# Editing a minibinder against a DUF493 protein

The target is a DUF493 domain-containing protein from Flavobacteriaceae.

Target sequence: MNQQQEDFFERLKEELDKSTESWPLDYLYKFIVPNDENKIQQIESAFAGSDAKFTTKQSGKGNFISVSIRVMMPDADSIIDKYKQVSSVEGIISL

Starting minibinder: QVIREGFWDLRFEFKGKSPEERERILRKYLDEAIEEIAELLGLENSIPVVEEDEDGVRIEFYEQ

Nothing here is measured; every structure and outcome is a computed prediction.

Step 1. Q: Before I order binder edits I37→D and E39→H, do they hurt binding? A: Yes, predicted binding suffers badly. On the binder's helix, I37 rests against target I32 and I93, while E39 touches target S59 and hydrogen-bonds to the backbone of target G60. The variant cannot be placed reliably, but burying a charge between hydrophobic side chains is a likely cost.

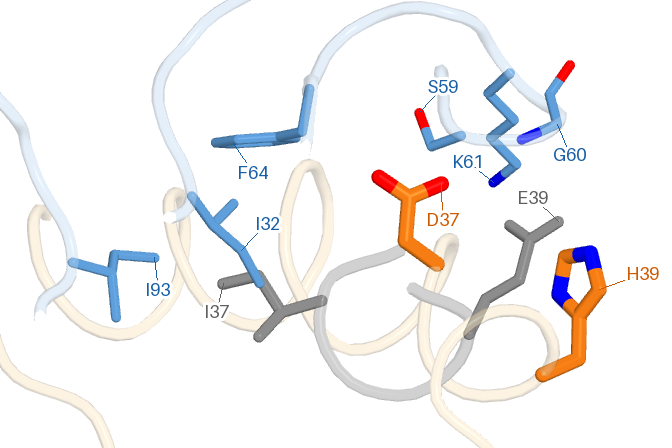
I37→D and E39→H overlaid on the earlier pose, with old side chains gray, new ones orange, and target residues including I32, S59, G60 and I93 blue. In every panel, a dashed line is a polar contact in that particular model; a bond that most other predictions lack is treated as absent in the text.

Step 2. Q: If built, would a variant with F7→M, I37→R and E52→R beat the starting design? A: Probably not; it is predicted to fall far short. Binder F7 originally lies against target N2, Q4 and Q5, while binder E52 only grazes that Q4. No dependable pose emerges. Binder position 37 has again become charged, suggesting that its greasy surroundings suit neither sign, though the other edits may contribute.

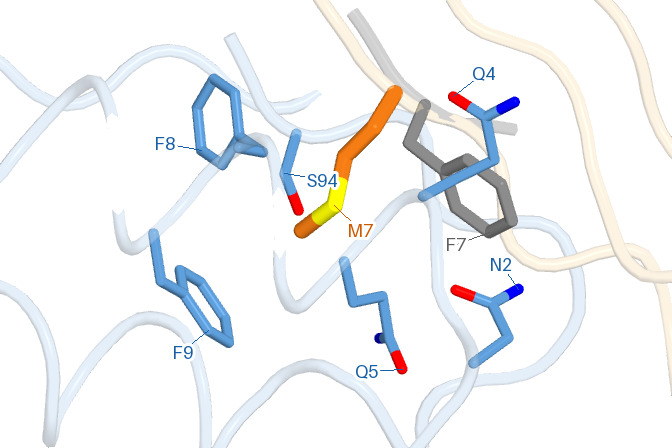
F7→M beside target N2, Q4, Q5 and S94.

Step 3. Q: Are W8→L, R11→K and L40→T deleterious to binding? A: Yes, they are predicted to be. Binder W8 covers target F64, G91 and I93, and binder L40 nestles among target I32, K57 to S59 and F64 to S66. Binder R11 merely brushes target S87. The new contacts are uncertain, but shrinking two well-embedded side chains probably leaves gaps.

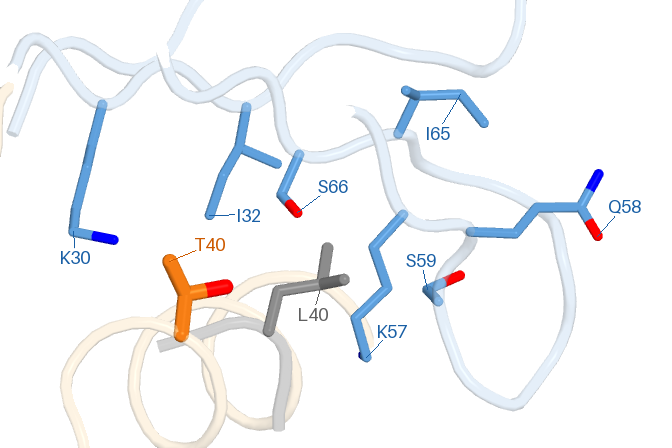
L40→T among target I32, K57, S59 and S66.

Step 4. Q: Would a variant with W8→F, E35→R and E52→D outcompete the starting design? A: No, it is expected to lose, and its placement is unclear. Phenylalanine is aromatic but lacks the ring NH through which binder W8 can hydrogen-bond to the backbone of target G91. That loss may matter most, since binder E35 and E52 hardly reach the target.

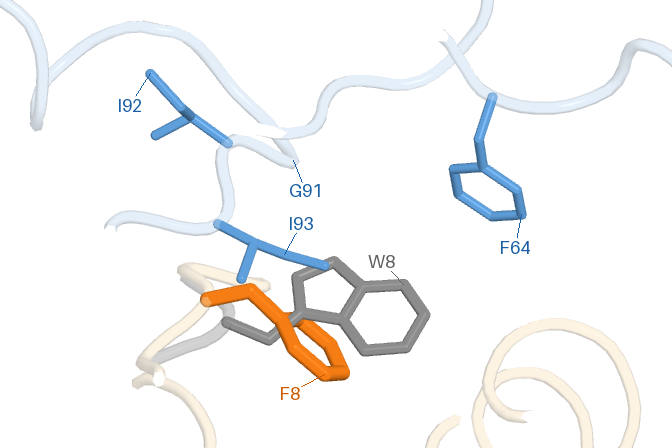
W8→F beside target F64, G91, I92 and I93.

Step 5. Q: Are G6→S and A33→W harmful or helpful? A: Harmful, according to the prediction. Serine, like the glycine before it, only skims the target, and tryptophan meets target F64 as alanine did. However, binder W8 loses its packing and hydrogen bond with target G91, so the bulky newcomer may be displacing it.

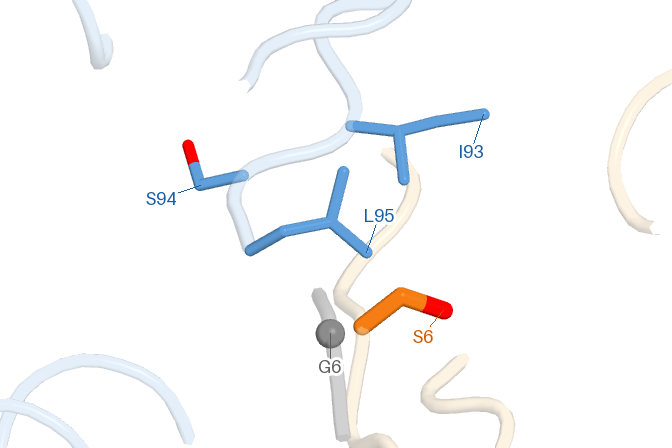
G6→S near target I93, S94 and L95.

Step 6. Q: Before E5→G and D55→L go on the order sheet, do they hurt? A: Yes, modelled binding suffers. Glycine removes the salt bridge from binder E5 to target R11 and may also loosen the binder's first strand. Leucine retains the aspartate's contact with target N2, while nearby binder D53 stops packing against target Q4.

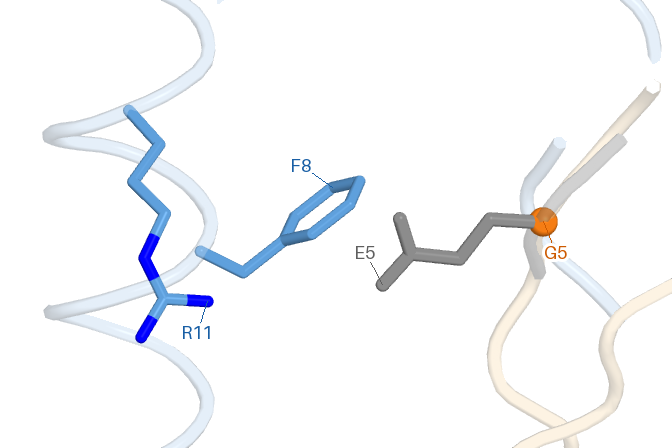
E5→G near target F8 and R11.

Step 7. Q: Assuming it were built, would the F7→R and L40→F variant beat the starting design? A: Probably not; its computed binding is far worse, with no trustworthy pose. The binder gives up the ring lying against target N2, Q4 and Q5, and phenylalanine may be too bulky for the leucine's niche by target I32 and F64. Either edit could be responsible.

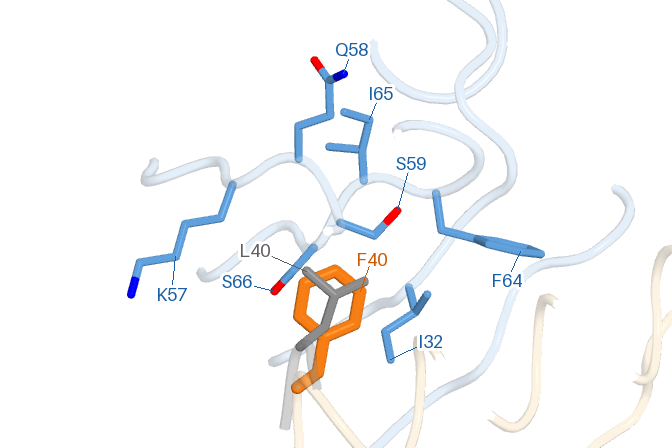
L40→F among target I32, K57, S59, F64 and S66.

Step 8. Q: Are F12→P and L40→V deleterious? A: Yes, predicted binding weakens. Proline keeps the contact with target E90, but the shorter valine no longer reaches target Q58, F64 or I65. The backbone hydrogen bond from binder D9 to target I92 also disappears, perhaps because proline constrains the adjoining loop. The starting sequence remains the best design so far.

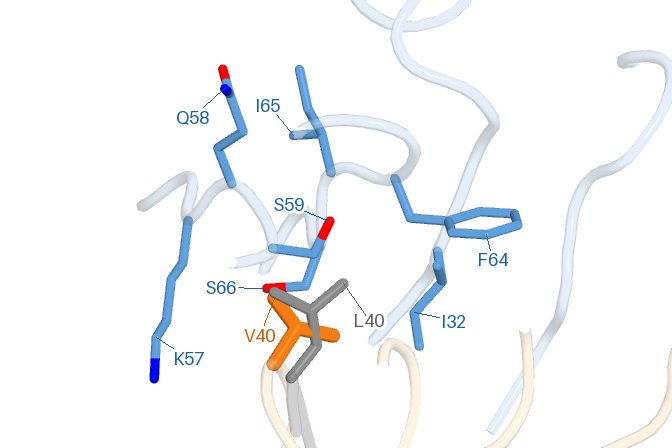
L40→V among target I32, Q58, F64 and I65.

Step 9. Q: Would a variant with G6→A and F7→Y outcompete the starting design? A: Yes, by a wide predicted margin. Alanine's methyl group settles against target L95, which glycine scarcely reached. Tyrosine keeps the packing against target Q4 and Q5 and the backbone pairing with target S94, and adds a hydrogen bond to target N2, presumably through its hydroxyl. Binder E32 also gains a salt bridge to target K61, and binder D53 a hydrogen bond to target Q4. Either edit may help, and both are carried forward.

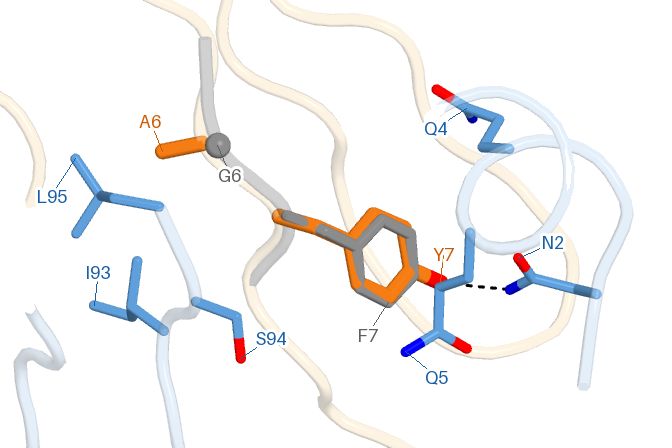
F7→Y and G6→A beside target N2, Q4, Q5, S94 and L95.

Step 10. Q: Is adding D9→N, D53→F and E60→R harmful or helpful? A: Neither, apparently; predicted binding is about the same. Binder N9 adds hydrogen bonds to the target backbone at S87, V89 and G91. Binder F53, however, trades hydrogen bonds to target N2 and Q4 for packing against the latter, and binder position 60 makes no lasting contact either way. Gains and losses may cancel, and the edits are not kept.

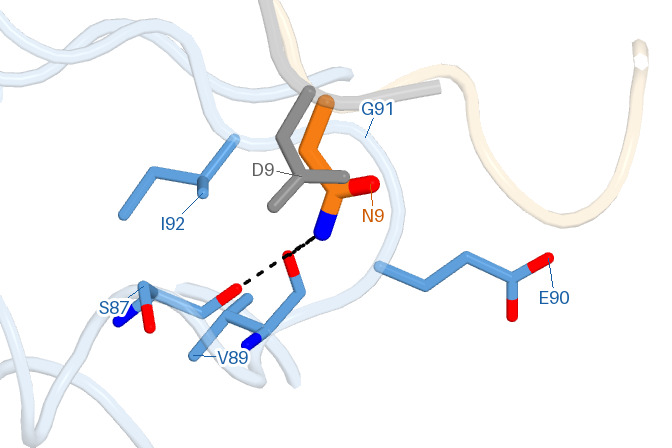
D9→N beside target S87, V89, G91 and I92.

Step 11. Q: Before I order F12→E, E36→D and D53→M, do they hurt binding? A: Yes, severely in the prediction. Shortening binder E36 preserves its hydrogen bond to target S59 but loses its hold on target N63. Methionine drops binder D53's hydrogen bonds to target N2 and Q4, and binder E12 brings a like charge close to target E90. The lost polar contacts are a plausible cause, though no edit is isolated.

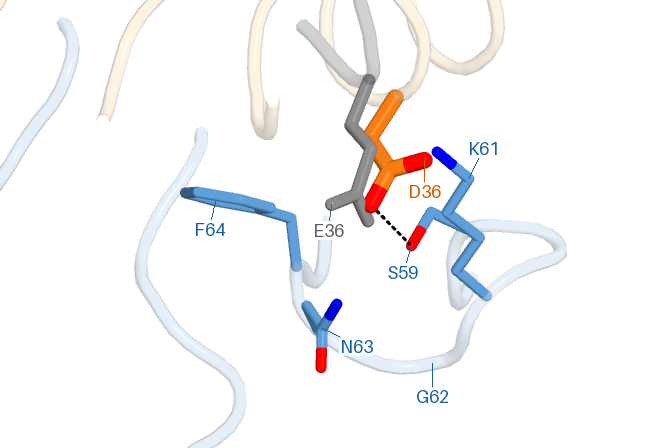
E36→D beside target S59, K61, N63 and F64.

Step 12. Q: If built, would a variant with R4→Q, D9→N and F12→E beat the best design so far? A: Most likely, yes; predicted binding improves. Binder Q4 touches target L95 as arginine did. Binder N9 keeps the pairing with target I92 and adds hydrogen bonds to the target backbone at S87 and G91, this time with binder D53 intact. The backbone of binder R11, E12 and E13 now hydrogen-bonds to target E90, which may offset placing two acids near each other. All three edits are carried forward.

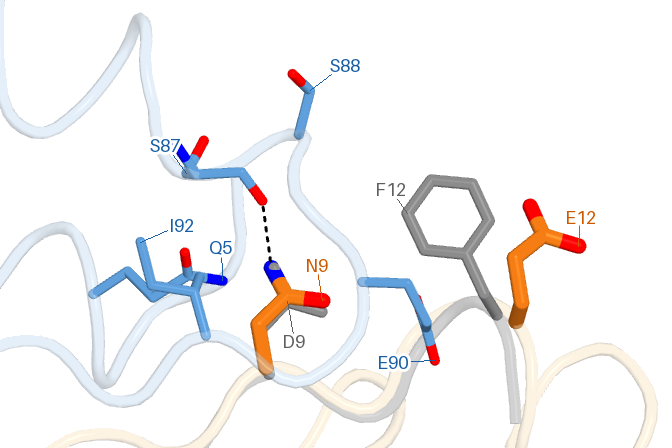
D9→N and F12→E near target S87, S88, E90 and I92.

Step 13. Q: Are L10→V and D53→N deleterious? A: Yes, computed binding falls far below the best design so far. Binder N53 still hydrogen-bonds to target Q4, but both it and binder Y7 lose their bonds to target N2. Binder position 10 hardly meets the target with either side chain, yet valine may reshape the loop, since binder R11 loses its backbone bond to target E90.

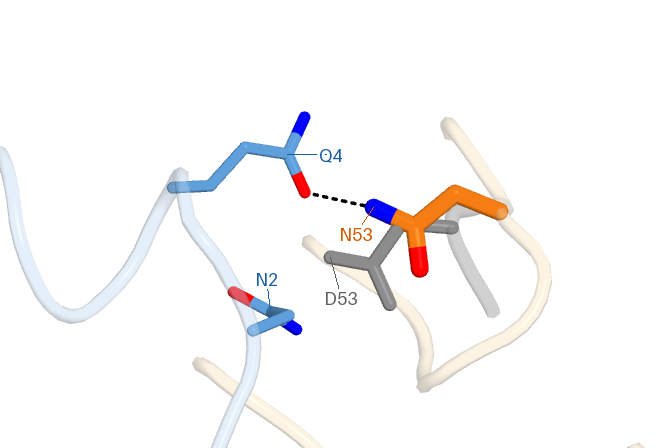
D53→N beside target N2 and Q4.

Step 14. Q: Would a variant with Y7→F, E32→Y and E39→T outcompete the best design so far? A: No, it is predicted to lose. Without the hydroxyl, binder F7 gains packing against target Q4 and F8 but forfeits the bond to target N2. Binder T39 loses glutamate's contacts with target S59 and G60, while binder position 32 stays peripheral. Extra packing seems not to repay the missing hydrogen bonds.

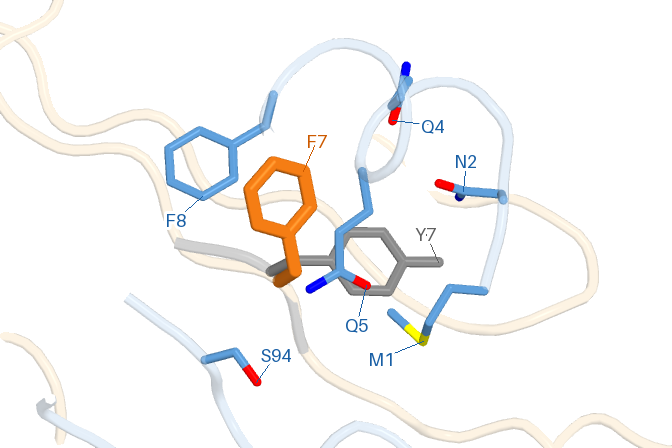
Y7→F among target N2, Q4, Q5, F8 and S94.

Step 15. Q: Are E5→D and L10→T harmful or helpful? A: Very harmful, the prediction suggests. The direct contacts do not explain it: binder D5 keeps the salt bridge to target R11, and binder T10 only grazes target E90, as leucine did. The effect may be indirect, because binder W8 leaves target F64, and binder R11 and E13 lose their backbone bonds to target E90.

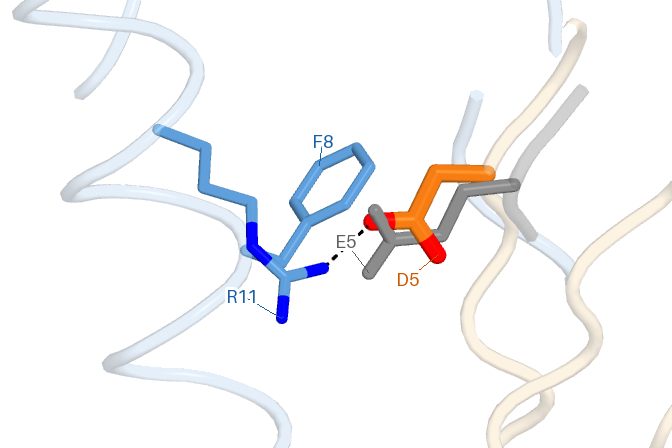
E5→D near target F8 and R11.

Step 16. Q: Before E13→P and D53→S go on the order sheet, do they hurt? A: Yes, binding is expected to suffer. Proline has no backbone NH to donate, which fits the loss of binder E13's bond to target E90. Serine retains the hydrogen bond to target Q4, but target N2 loses its bonds to binder positions 7, 53 and 55.

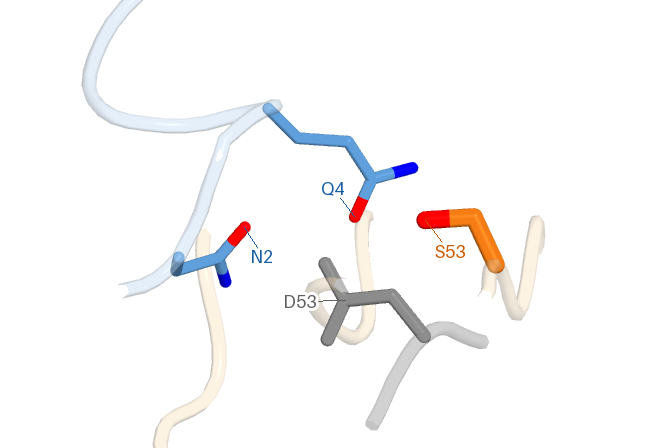
D53→S beside target N2 and Q4.

Step 17. Q: Assuming it were built, would the L10→F, E39→R and D53→N variant beat the best design so far? A: Probably not; its modelled binding falls short. Binder R39 leaves target S59 and G60 for target K57, where positive charges probably repel. Binder F10 makes only glancing contact. Binder N53 keeps its bonds to target N2 and Q4 this time, although binder Y7 loses its bond to that N2.

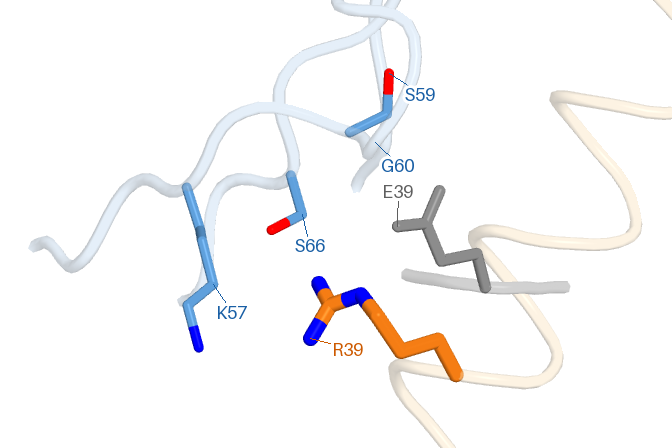
E39→R near target K57, S59, G60 and S66.

Step 18. Q: Are Y7→L and L41→V deleterious? A: Yes, the predicted loss is large. Binder L7 lies against target Q4, Q5 and F8, but its side chain cannot hydrogen-bond to target N2. Binder V41 still reaches target L95, yet both it and binder I37 lose contact with target I32. Weakening the polar and hydrophobic patches together may explain the drop.

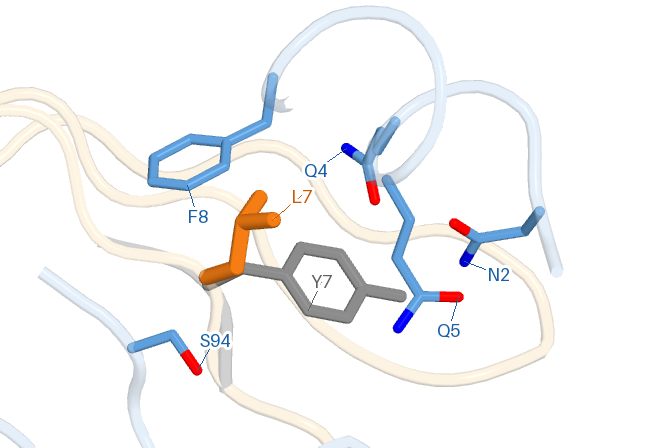
Y7→L among target N2, Q4, Q5, F8 and S94.

The best design overall comes from step 12. It carries R4→Q, G6→A, F7→Y, D9→N and F12→E, has a confidently modelled interface, and is predicted to bind far better than the start.

Final minibinder: QVIQEAYWNLREEFKGKSPEERERILRKYLDEAIEEIAELLGLENSIPVVEEDEDGVRIEFYEQ

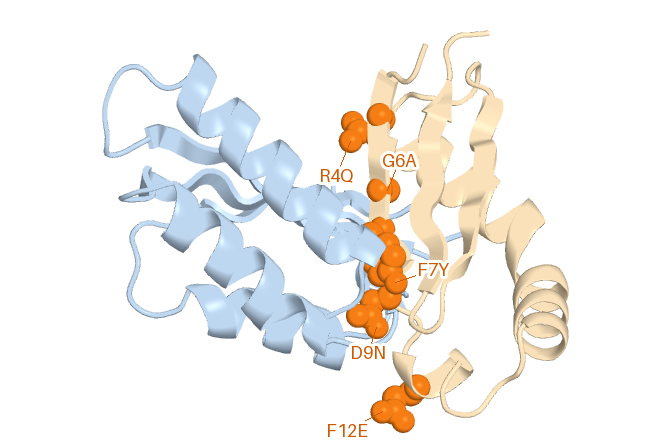
The final complex, with the target pale blue, the binder pale orange and side chains that differ from the start as orange spheres.

What does this target want from a binder? The predictions favor a first strand that pairs with the target backbone at G91, I92 and S94. Along that binder strand, they favor E5 opposite target R11, a small alanine at 6, tyrosine at 7 to reach target N2, tryptophan at 8 over target F64 and I93, and asparagine at 9 for further hydrogen bonding. The following binder loop offers its backbone to target E90, while binder D53 supplies a polar partner for target N2 and Q4.

On the binder's helix, the predictions favor hydrophobic I37, L40 and L41 around target I32, with glutamates at binder positions 36 and 39 reaching the target's S59 to N63 loop. They argue against charge at binder position 37, resizing 40, shortening 36 or 41, arginine at 39 and proline at 12 or 13. Binder L10 also looks worth keeping despite its slight contact, as every variant replacing it fares worse. Because the edits always come in groups, each single-position preference remains an inference.